# Substitutions in a minibinder against a putative pterin-4-alpha-carbinolamine dehydratase

The target was a putative pterin-4-alpha-carbinolamine dehydratase from Cystobacterineae, possibly a single domain of that protein.

Target sequence: MAYDRTLLTPQELQSFLAAHPQWRHEGEMLRRTYEAPSFLAGIEFVRRLAQVAEAHDHHPDIDIRWRKVSLALSTHDAGGITFRDPKLAAEADRLFAEVGSSEGPKGA

Its binding site combined an N-terminal loop (Met1 to Arg5), His56 and a helical stretch from Phe83 to Glu98. A 92-residue minibinder faced this surface with two helices.

Starting binder: EEEGEEEEEEEEEELEEELRKLLRFLTIEIKDLASLIKELPEIAKKAKERPSPRTEKILKGHLAAIALTYSAIIKIAEDIKETIKELEEIRQ

Predicted structure:
């Protein structure tokens, strides 16, 4: 088995989505849009996420539109979603929870 | 016979590279888990002492990250065992 190339089974994917309902499976990718309390909070979220992505050598597609940050995750070399994708998704959710707390309502 | 040896040498080299890659993945995830576990006591203490949607979300996100990191380590370890077994079969 190749950890970095083995696609999730349908059961593993559905288990992840059930536990993480703000993520969706769309276009062979895991997708979520975050709305940060300010533009700078969104940038800080992306900065922290980039450090995790570099450490894991696994990088999301990132789209920033003012306070909205949209992520799309897949494993391109595998042609779909591997376990690396839900792992990075959970890291993103963890980091976003911290950023929303540290910025507060200042940027609103 | 000669063609068979070249195919085994290529397969062995591919498996050795796969093993090195899996060991790198394992190292990354172990460091990640260690960091997450180190942070957990303070996060849990805050959620217990100051329960709020904010502290609960931070705790829940942290626990989810730990669970998925643990699962990644297990999957990588299983792949390492399989790769080693395949290498042993070729080298016999």
């Amino acid at each position: 088995m190749a950890y970095d190339r083995t696609l999730l089974t349908p059961q593993e994917l559905q288990s992840f989505l059930a536990a993480h309902p703000q993520w969706r499976h769309e276009g062979e990718m895991l997708r979520r849009t975050y709305e940060a309390p300010s533009f700078l909070a969104g940038i800080e979220f992306v900065r922290r996420l980039a450090q995790v992505a570099e450490a894991h050598d696994h990088h999301p597609d990132i789209d920033i539109r003012w306070r909205k940050v949209s992520l799309a995750l897949s494993t391109h070399d595998a042609g779909g979603i591997t376990f690396r994708d839900p792992k990075l998704a959970a890291e993103a959710d963890r980091l976003f929870a911290e950023v929303g707390s540290s910025e507060g309502p200042k940027g609103a | 016979e000669e063609e068979g040896e070249e195919e085994e040498e290529e397969e062995e080299e591919e498996l050795e590279e796969e093993l090195r890659k899996l060991l790198r993945f394992l190292t990354i995830e172990i460091k990640d888990l260690a960091s997450l576990i180190k942070e957990l006591p303070e996060i849990a203490k805050k959620a217990k002492e100051r329960p709020s949607p904010r502290t609960e979300k931070i705790l829940k996100g942290h626990l989810a990250a730990i669970a998925l990191t643990y699962s990644a380590i297990i999957k990588i370890a299983e792949d390492i065992k399989e790769t080693i077994k395949e290498l042993e079969e070729i080298r016999q």

All structures and binding outcomes here came from computational prediction, not measurement. Each variant was built on and compared with the incumbent, the best design so far. Substitutions always refer to the binder.

## p.Lys21Met, p.Ile28Lys and p.Asp79Leu

Binder Lys21 formed a salt bridge with target Asp4, Ile28 rested on target His56, and Asp79 hydrogen-bonded to the target's Tyr3 backbone. Replacing them together was predicted to diminish binding greatly. No reliable pose emerged, perhaps because neither methionine nor leucine could supply the polar interactions removed.

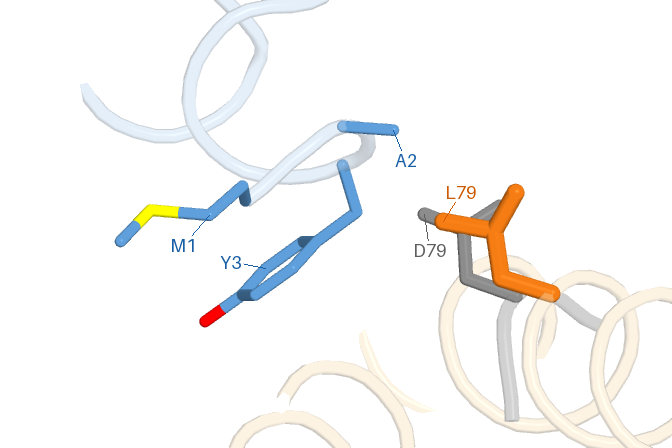
p.Asp79Leu beside target Met1, Ala2 and Tyr3, with the old side chain gray, the new one orange and target residues blue. Each close-up shows one of several predicted models, with close polar atoms joined by dashes; only those that persist from model to model count as bonds in the text.

## p.Glu29Trp, p.Leu36Asn and p.Ile76Phe

On helix 1, Glu29 paired with target Lys87 and Leu36 lay against target Arg94; on helix 2, Ile76 touched target Tyr3. This variant ranked far lower and could not be placed confidently. Losing a salt bridge while adding aromatic bulk may have spoiled the fit.

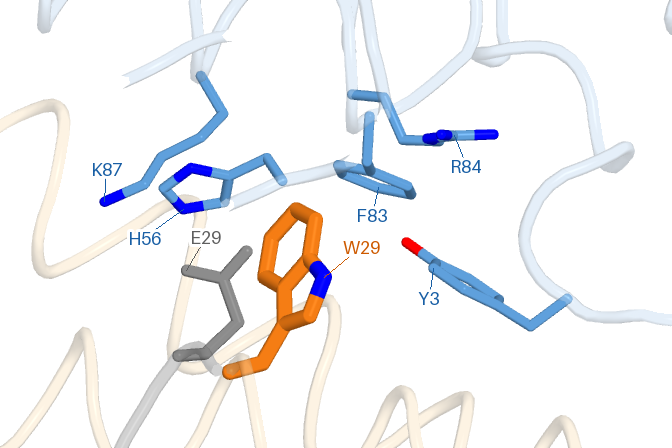
p.Glu29Trp with target Tyr3, His56, Phe83, Arg84 and Lys87.

## p.Lys21Val, p.Ile58Asp and p.Asp79Gln

Binder Lys21 and Asp79 held the target's N-terminal loop, while Ile58 packed against target Ala97. Predicted binding diminished sharply, leaving no trustworthy pose. Valine could not form a salt bridge, and aspartate probably suited a nonpolar contact poorly, but neither effect was isolated.

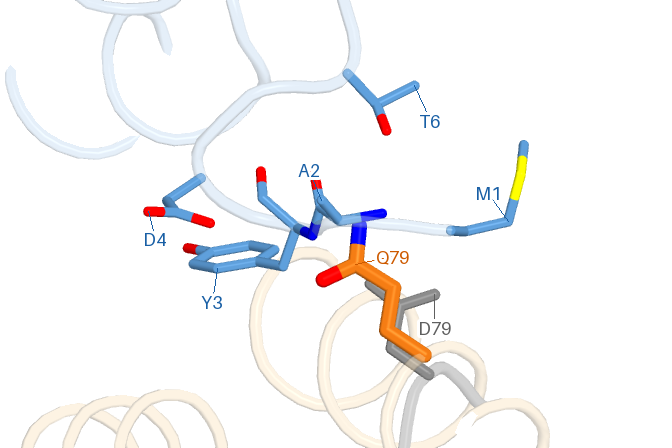
p.Asp79Gln, overlaid on the incumbent's pose, near target Met1, Ala2, Tyr3 and Asp4.

## p.Glu18Ile, p.Glu29Lys and p.Leu68Ala

Binder Glu18 and Glu29 made salt bridges with target Arg5 and Lys87, respectively, and Leu68 sat against target Phe83, Lys87 and Ala90. The combination ranked far lower, with its placement unresolved. Plausibly, the new lysine repelled target Lys87 while alanine left a gap.

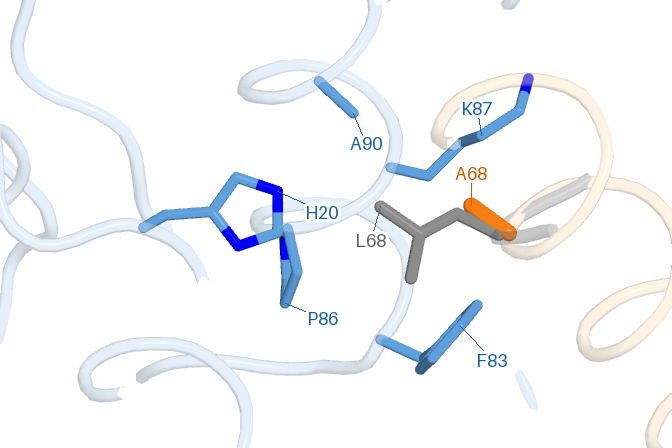
p.Leu68Ala, overlaid on the incumbent's pose, with target Phe83, Pro86, Lys87 and Ala90.

## p.Leu22Ile, p.Phe25Tyr and p.Leu68Phe

Binder Leu22 grazed target Tyr3, Phe25 packed against target Tyr3, Asp4 and Arg84, and Leu68 occupied the patch beside target Phe83. These substitutions were predicted to diminish binding greatly.

Binder Phe68 reached target Phe16 and Pro86 but left Ala90. Binder Tyr25 hydrogen-bonded to target Asp4 but left Tyr3 and Arg84, and binder Asp32 lost its hydrogen bond to target His56. The new contacts apparently failed to repay those surrendered.

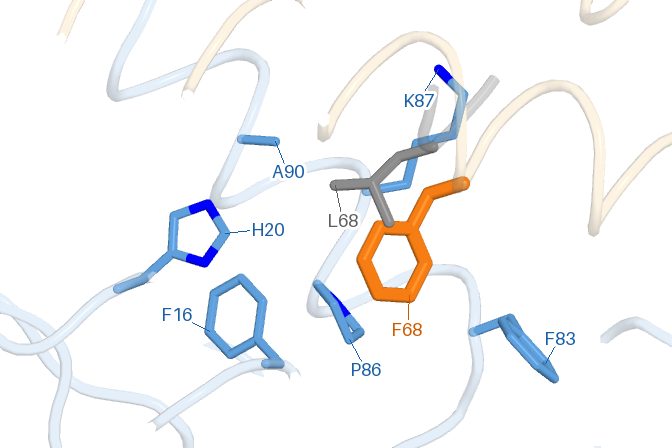
p.Leu68Phe among target Phe16, Phe83, Pro86, Lys87 and Ala90.

## p.Phe25Thr, p.Arg54Ala and p.Ala72Gly

Binder Phe25 and Ala72 both touched target Tyr3, and Arg54 hydrogen-bonded to target Ser101. With all three shortened, the variant ranked far lower and had no dependable pose. Reduced packing was a likely cause, and glycine may also have loosened helix 2.

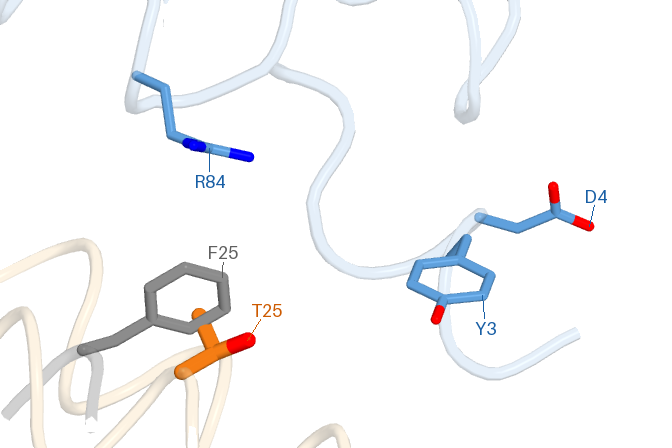
p.Phe25Thr facing target Tyr3, Asp4 and Arg84.

## p.Arg54Lys, p.His62Arg and p.Glu86Met

Binder Arg54 contacted target Ser101, His62 leaned on target Arg94, and Glu86 had no stable partner. This set was predicted to boost binding and became the incumbent.

Binder Arg62 added a salt bridge to target Glu98, despite lying near the like-charged target Arg94. Met86 touched target Met1, and Lys54 still packed on target Ser101, though without the hydrogen bond. Binder Asp32 also lost its hydrogen bond to target His56. The new bridge may have helped, but the three substitutions shared the credit.

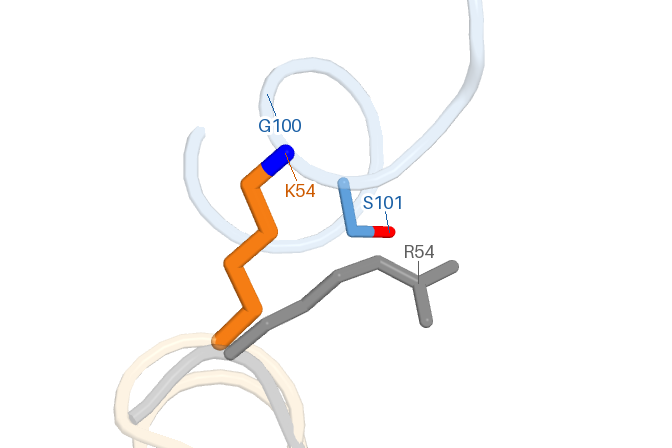
p.Arg54Lys next to target Gly100 and Ser101.

## p.Leu36His

Binder Leu36 packed against target Arg94. Histidine here ranked higher and was carried forward. It kept that packing and added a hydrogen bond to target Glu91, while binder Asp32 regained its bond to target His56. A ring able both to pack and to donate a hydrogen bond seemed well suited to this charged surface.

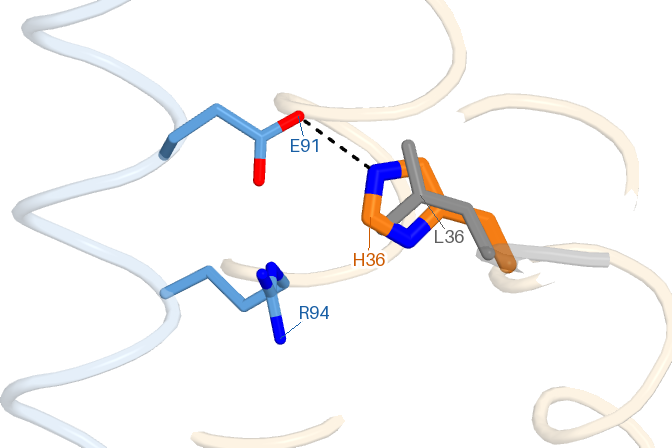
p.Leu36His with target Glu91 and Arg94.

## p.Leu68Val

Binder Leu68 touched target Phe83, Lys87 and Ala90. Valine left predicted binding about unchanged, so the incumbent stayed. It retained target Lys87 and Ala90 but not Phe83, and binder Lys75 lost its salt bridge to target Glu12. Those contacts seemed dispensable here.

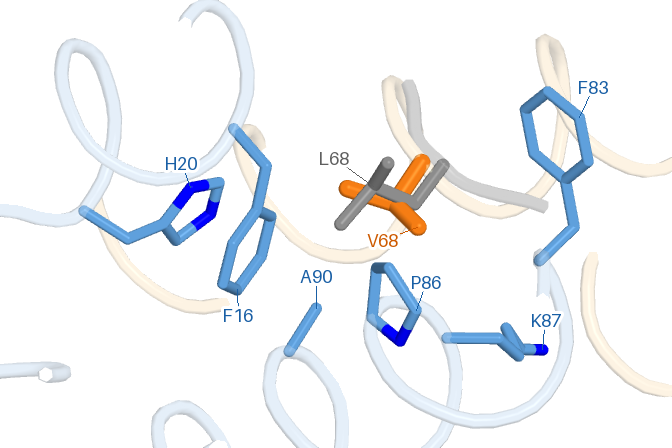
p.Leu68Val near target Phe83, Pro86, Lys87 and Ala90.

## p.Glu6Gly

Binder Glu6, early in helix 1, made no lasting target contact. The variant ranked about level and was not kept. Glycine made no contact either, consistent with a position outside the interface.

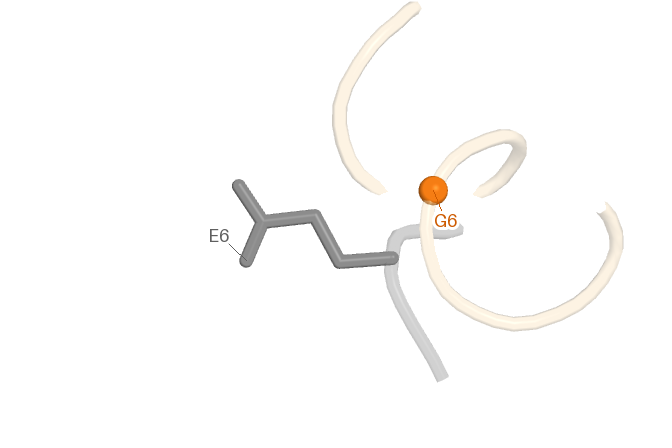
p.Glu6Gly, with no target residue close enough to draw.

## p.Lys21Arg, p.Lys75Gly and p.Asp79Asn

Binder Lys21 paired with target Asp4. Lys75 bridged to target Glu12 and packed on target Tyr3 and Phe83, while Asp79 bonded to the target's Met1 and Tyr3 backbone. Together, the substitutions were predicted to diminish binding greatly.

The pose shifted. Binder Arg21 kept the salt bridge and Asn79 the bond to target Tyr3, but Gly75 scarcely reached the target, and binder Phe25 came away from target Tyr3. Removing the long lysine at 75 may have unsettled this region.

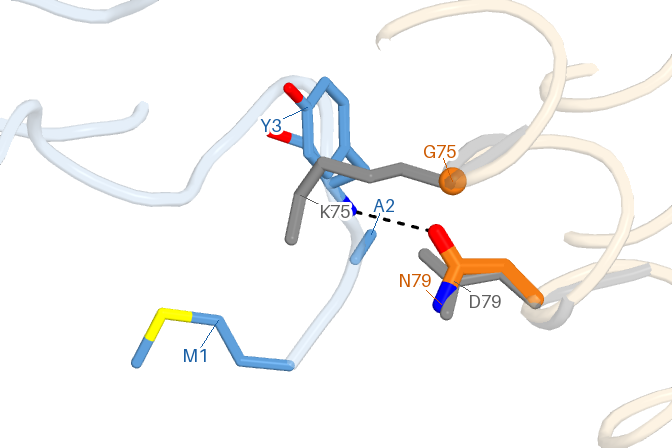
p.Asp79Asn and p.Lys75Gly, with the old binder overlaid on the new pose, near target Met1, Ala2 and Tyr3.

## p.Lys54Asp

Binder Lys54 lay against target Ser101 and Glu103. Reversing its charge made little difference to the ranking, and lysine remained. Aspartate kept both contacts and hydrogen-bonded to target Ser102, suggesting a tolerant edge where extra bonds counted for little.

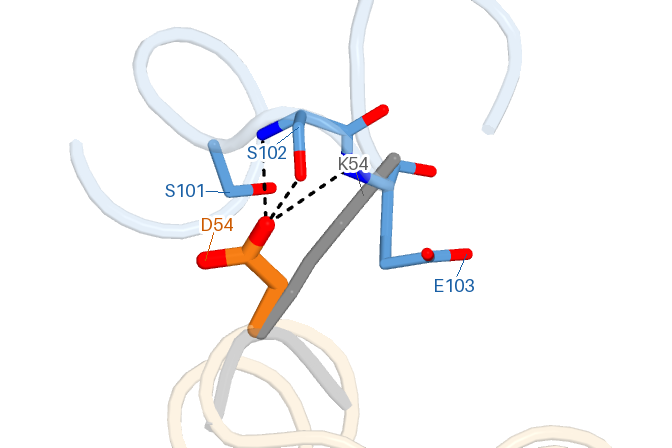
p.Lys54Asp beside target Ser101, Ser102 and Glu103.

## p.Asp79Glu

Binder Asp79 hydrogen-bonded to the backbone of target Met1 and Tyr3. Lengthening it by one methylene was predicted to diminish binding. Glutamate bonded to the backbone of target Ala2 and Tyr3 instead. With charge unchanged, the shorter reach of aspartate probably fitted this loop better.

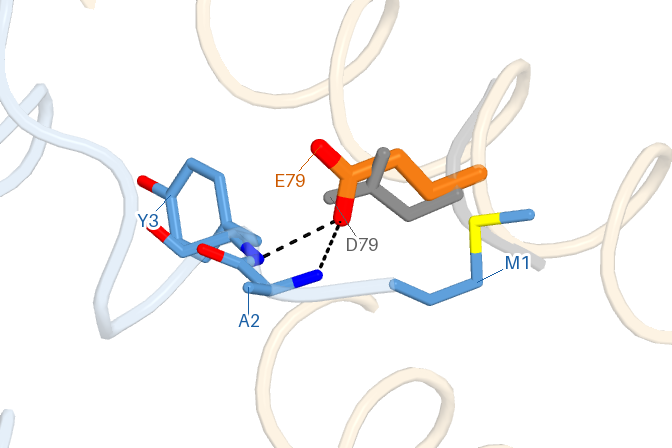
p.Asp79Glu against target Met1, Ala2 and Tyr3.

## p.Asp32Glu

Binder Asp32 hydrogen-bonded to target His56 and paired with target Lys87, close to the like-charged target Glu91. The glutamate variant ranked lower. It preserved these interactions but now pressed against target Glu91, and binder Glu29 stopped packing on target Lys87. Crowding two carboxylates may have been the cost.

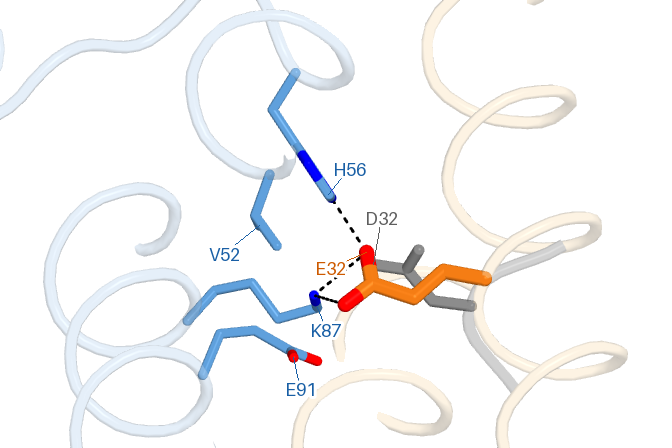
p.Asp32Glu among target Val52, His56, Lys87 and Glu91.

## p.Leu22Tyr, p.Glu29Lys and p.Leu68Phe

Binder Leu22 brushed target Tyr3, while Glu29 and Leu68 both engaged target Lys87. Predicted binding diminished steeply, and no convincing pose was found. Charge repulsion at 29 or excess bulk at 22 and 68 could each have contributed.

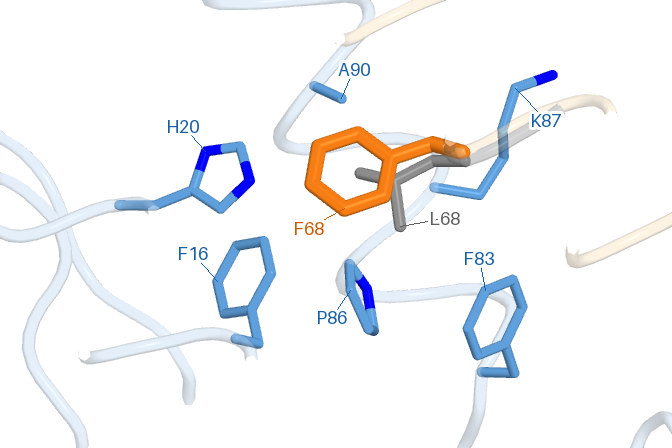
p.Leu68Phe, overlaid on the incumbent's pose, with target Phe16, Phe83, Pro86 and Lys87.

## p.Glu18Gln, p.Phe25Ile and p.Ser71Asp

Binder Glu18 paired with target Arg5, Phe25 covered target Tyr3, Asp4 and Arg84, and Ser71 touched target Phe83. This variant ranked lower. Gln18 and Ile25 only skimmed the target, and Asp71 made no consistent contact. Losing a salt bridge and aromatic packing together probably accounted for the drop.

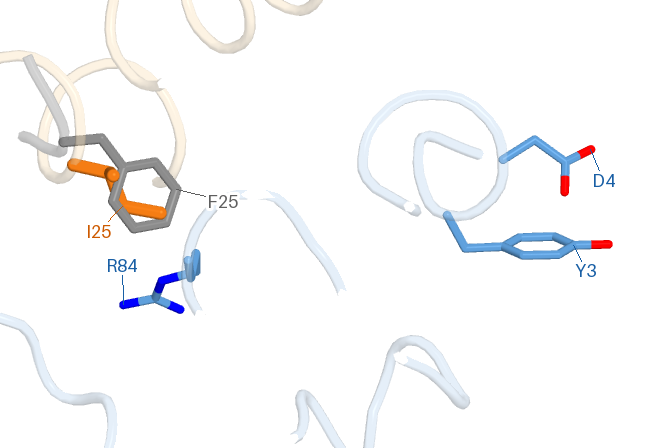
p.Phe25Ile opposite target Tyr3, Asp4 and Arg84.

## p.Ile43Tyr

Binder Ile43, on helix 1, had only a glancing contact with target Glu98. Tyrosine was predicted to diminish binding greatly. Its own contact was equally marginal, but binder Lys57, Ile58 and Ala65 lost packing on target Ala97, Glu98 and Arg94, respectively. The larger ring may have acted indirectly by disturbing helix 2.

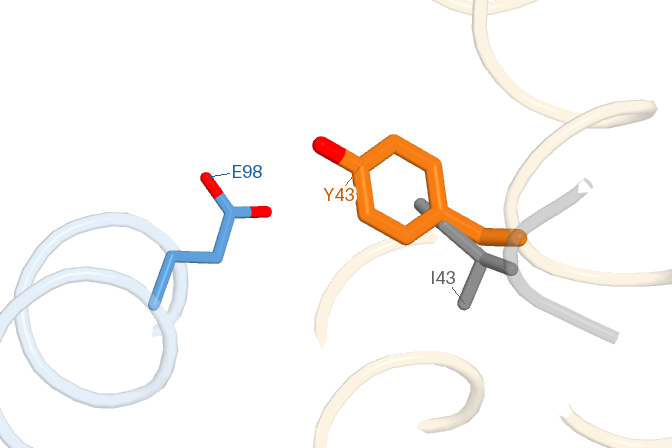
p.Ile43Tyr near target Glu98.

## p.Gly61Ala, p.Ser71Met and p.Lys85Arg

Binder Gly61 barely reached target Arg94, Ser71 touched target Phe83, and Lys85 had no regular partner. The variant ranked higher and replaced the incumbent.

Ala61 now packed on target Arg94, Met71 lay against target Phe83, and binder Leu68 gained target Pro86; Arg85 remained unpartnered. Alanine favors helices more than glycine does, and methionine offers an aromatic ring more nonpolar surface than serine. Either may have helped, but neither was tested alone.

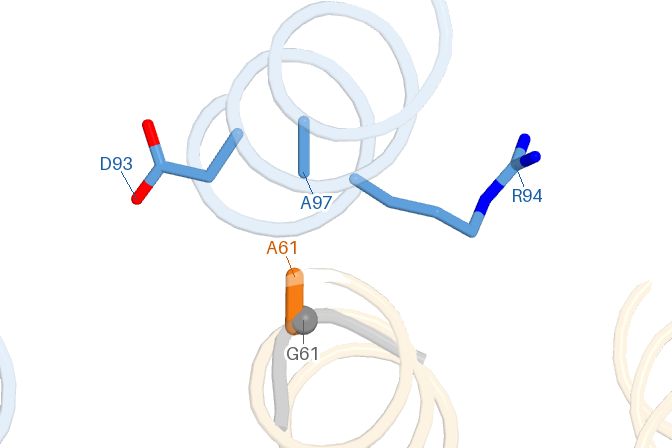
p.Gly61Ala facing target Asp93, Arg94 and Ala97.

## The resulting design

That last variant was the best overall, ranking far higher than the start, with a confidently predicted interface. It carried p.Leu36His, p.Arg54Lys, p.Gly61Ala, p.His62Arg, p.Ser71Met, p.Lys85Arg and p.Glu86Met.

Final binder: EEEGEEEEEEEEEELEEELRKLLRFLTIEIKDLASHIKELPEIAKKAKERPSPKTEKILKARLAAIALTYMAIIKIAEDIKETIRMLEEIRQ

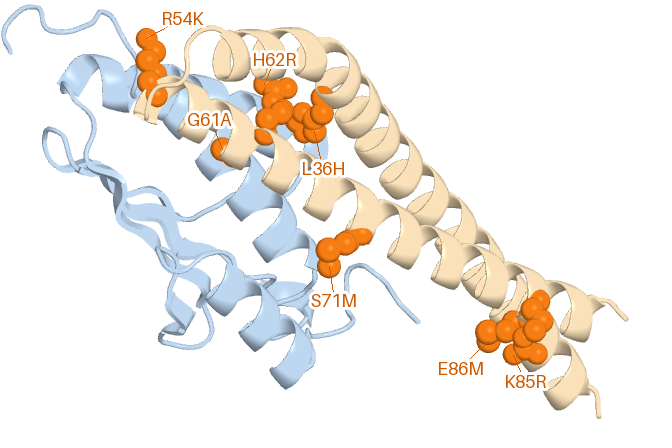
The final complex, with the target pale blue, the binder pale orange and side chains differing from the start as orange spheres.

## What this target wants from a binder

The predictions favored a nonpolar center bordered by closely fitted polar side chains. Binder Phe25, Ala72 and Ile76 packed around target Tyr3, while Met71 and an aliphatic residue at 68, leucine or valine, covered the patch from target Phe83 to Ala90. Binder Ala61 and Ala65 sat against target Arg94, and Ile58 against target Ala97.

Among polar positions, single substitutions gave the clearest evidence: histidine over leucine at binder 36, facing target Glu91, and aspartate over glutamate at both 32, facing target His56 and Lys87, and 79, facing the target's N-terminal backbone. The favored design also paired binder Glu18, Lys21, Glu29, Arg62 and Lys75 with target Arg5, Asp4, Lys87, Glu98 and Glu12, respectively. Binder positions 6 and 54 tolerated the changes tried.

The predictions argued against tyrosine at binder 43. More tentatively, because these changes came only in combinations, they disfavored replacing Phe25 or Glu29, putting phenylalanine at 68, and cutting 72 or 75 back to glycine.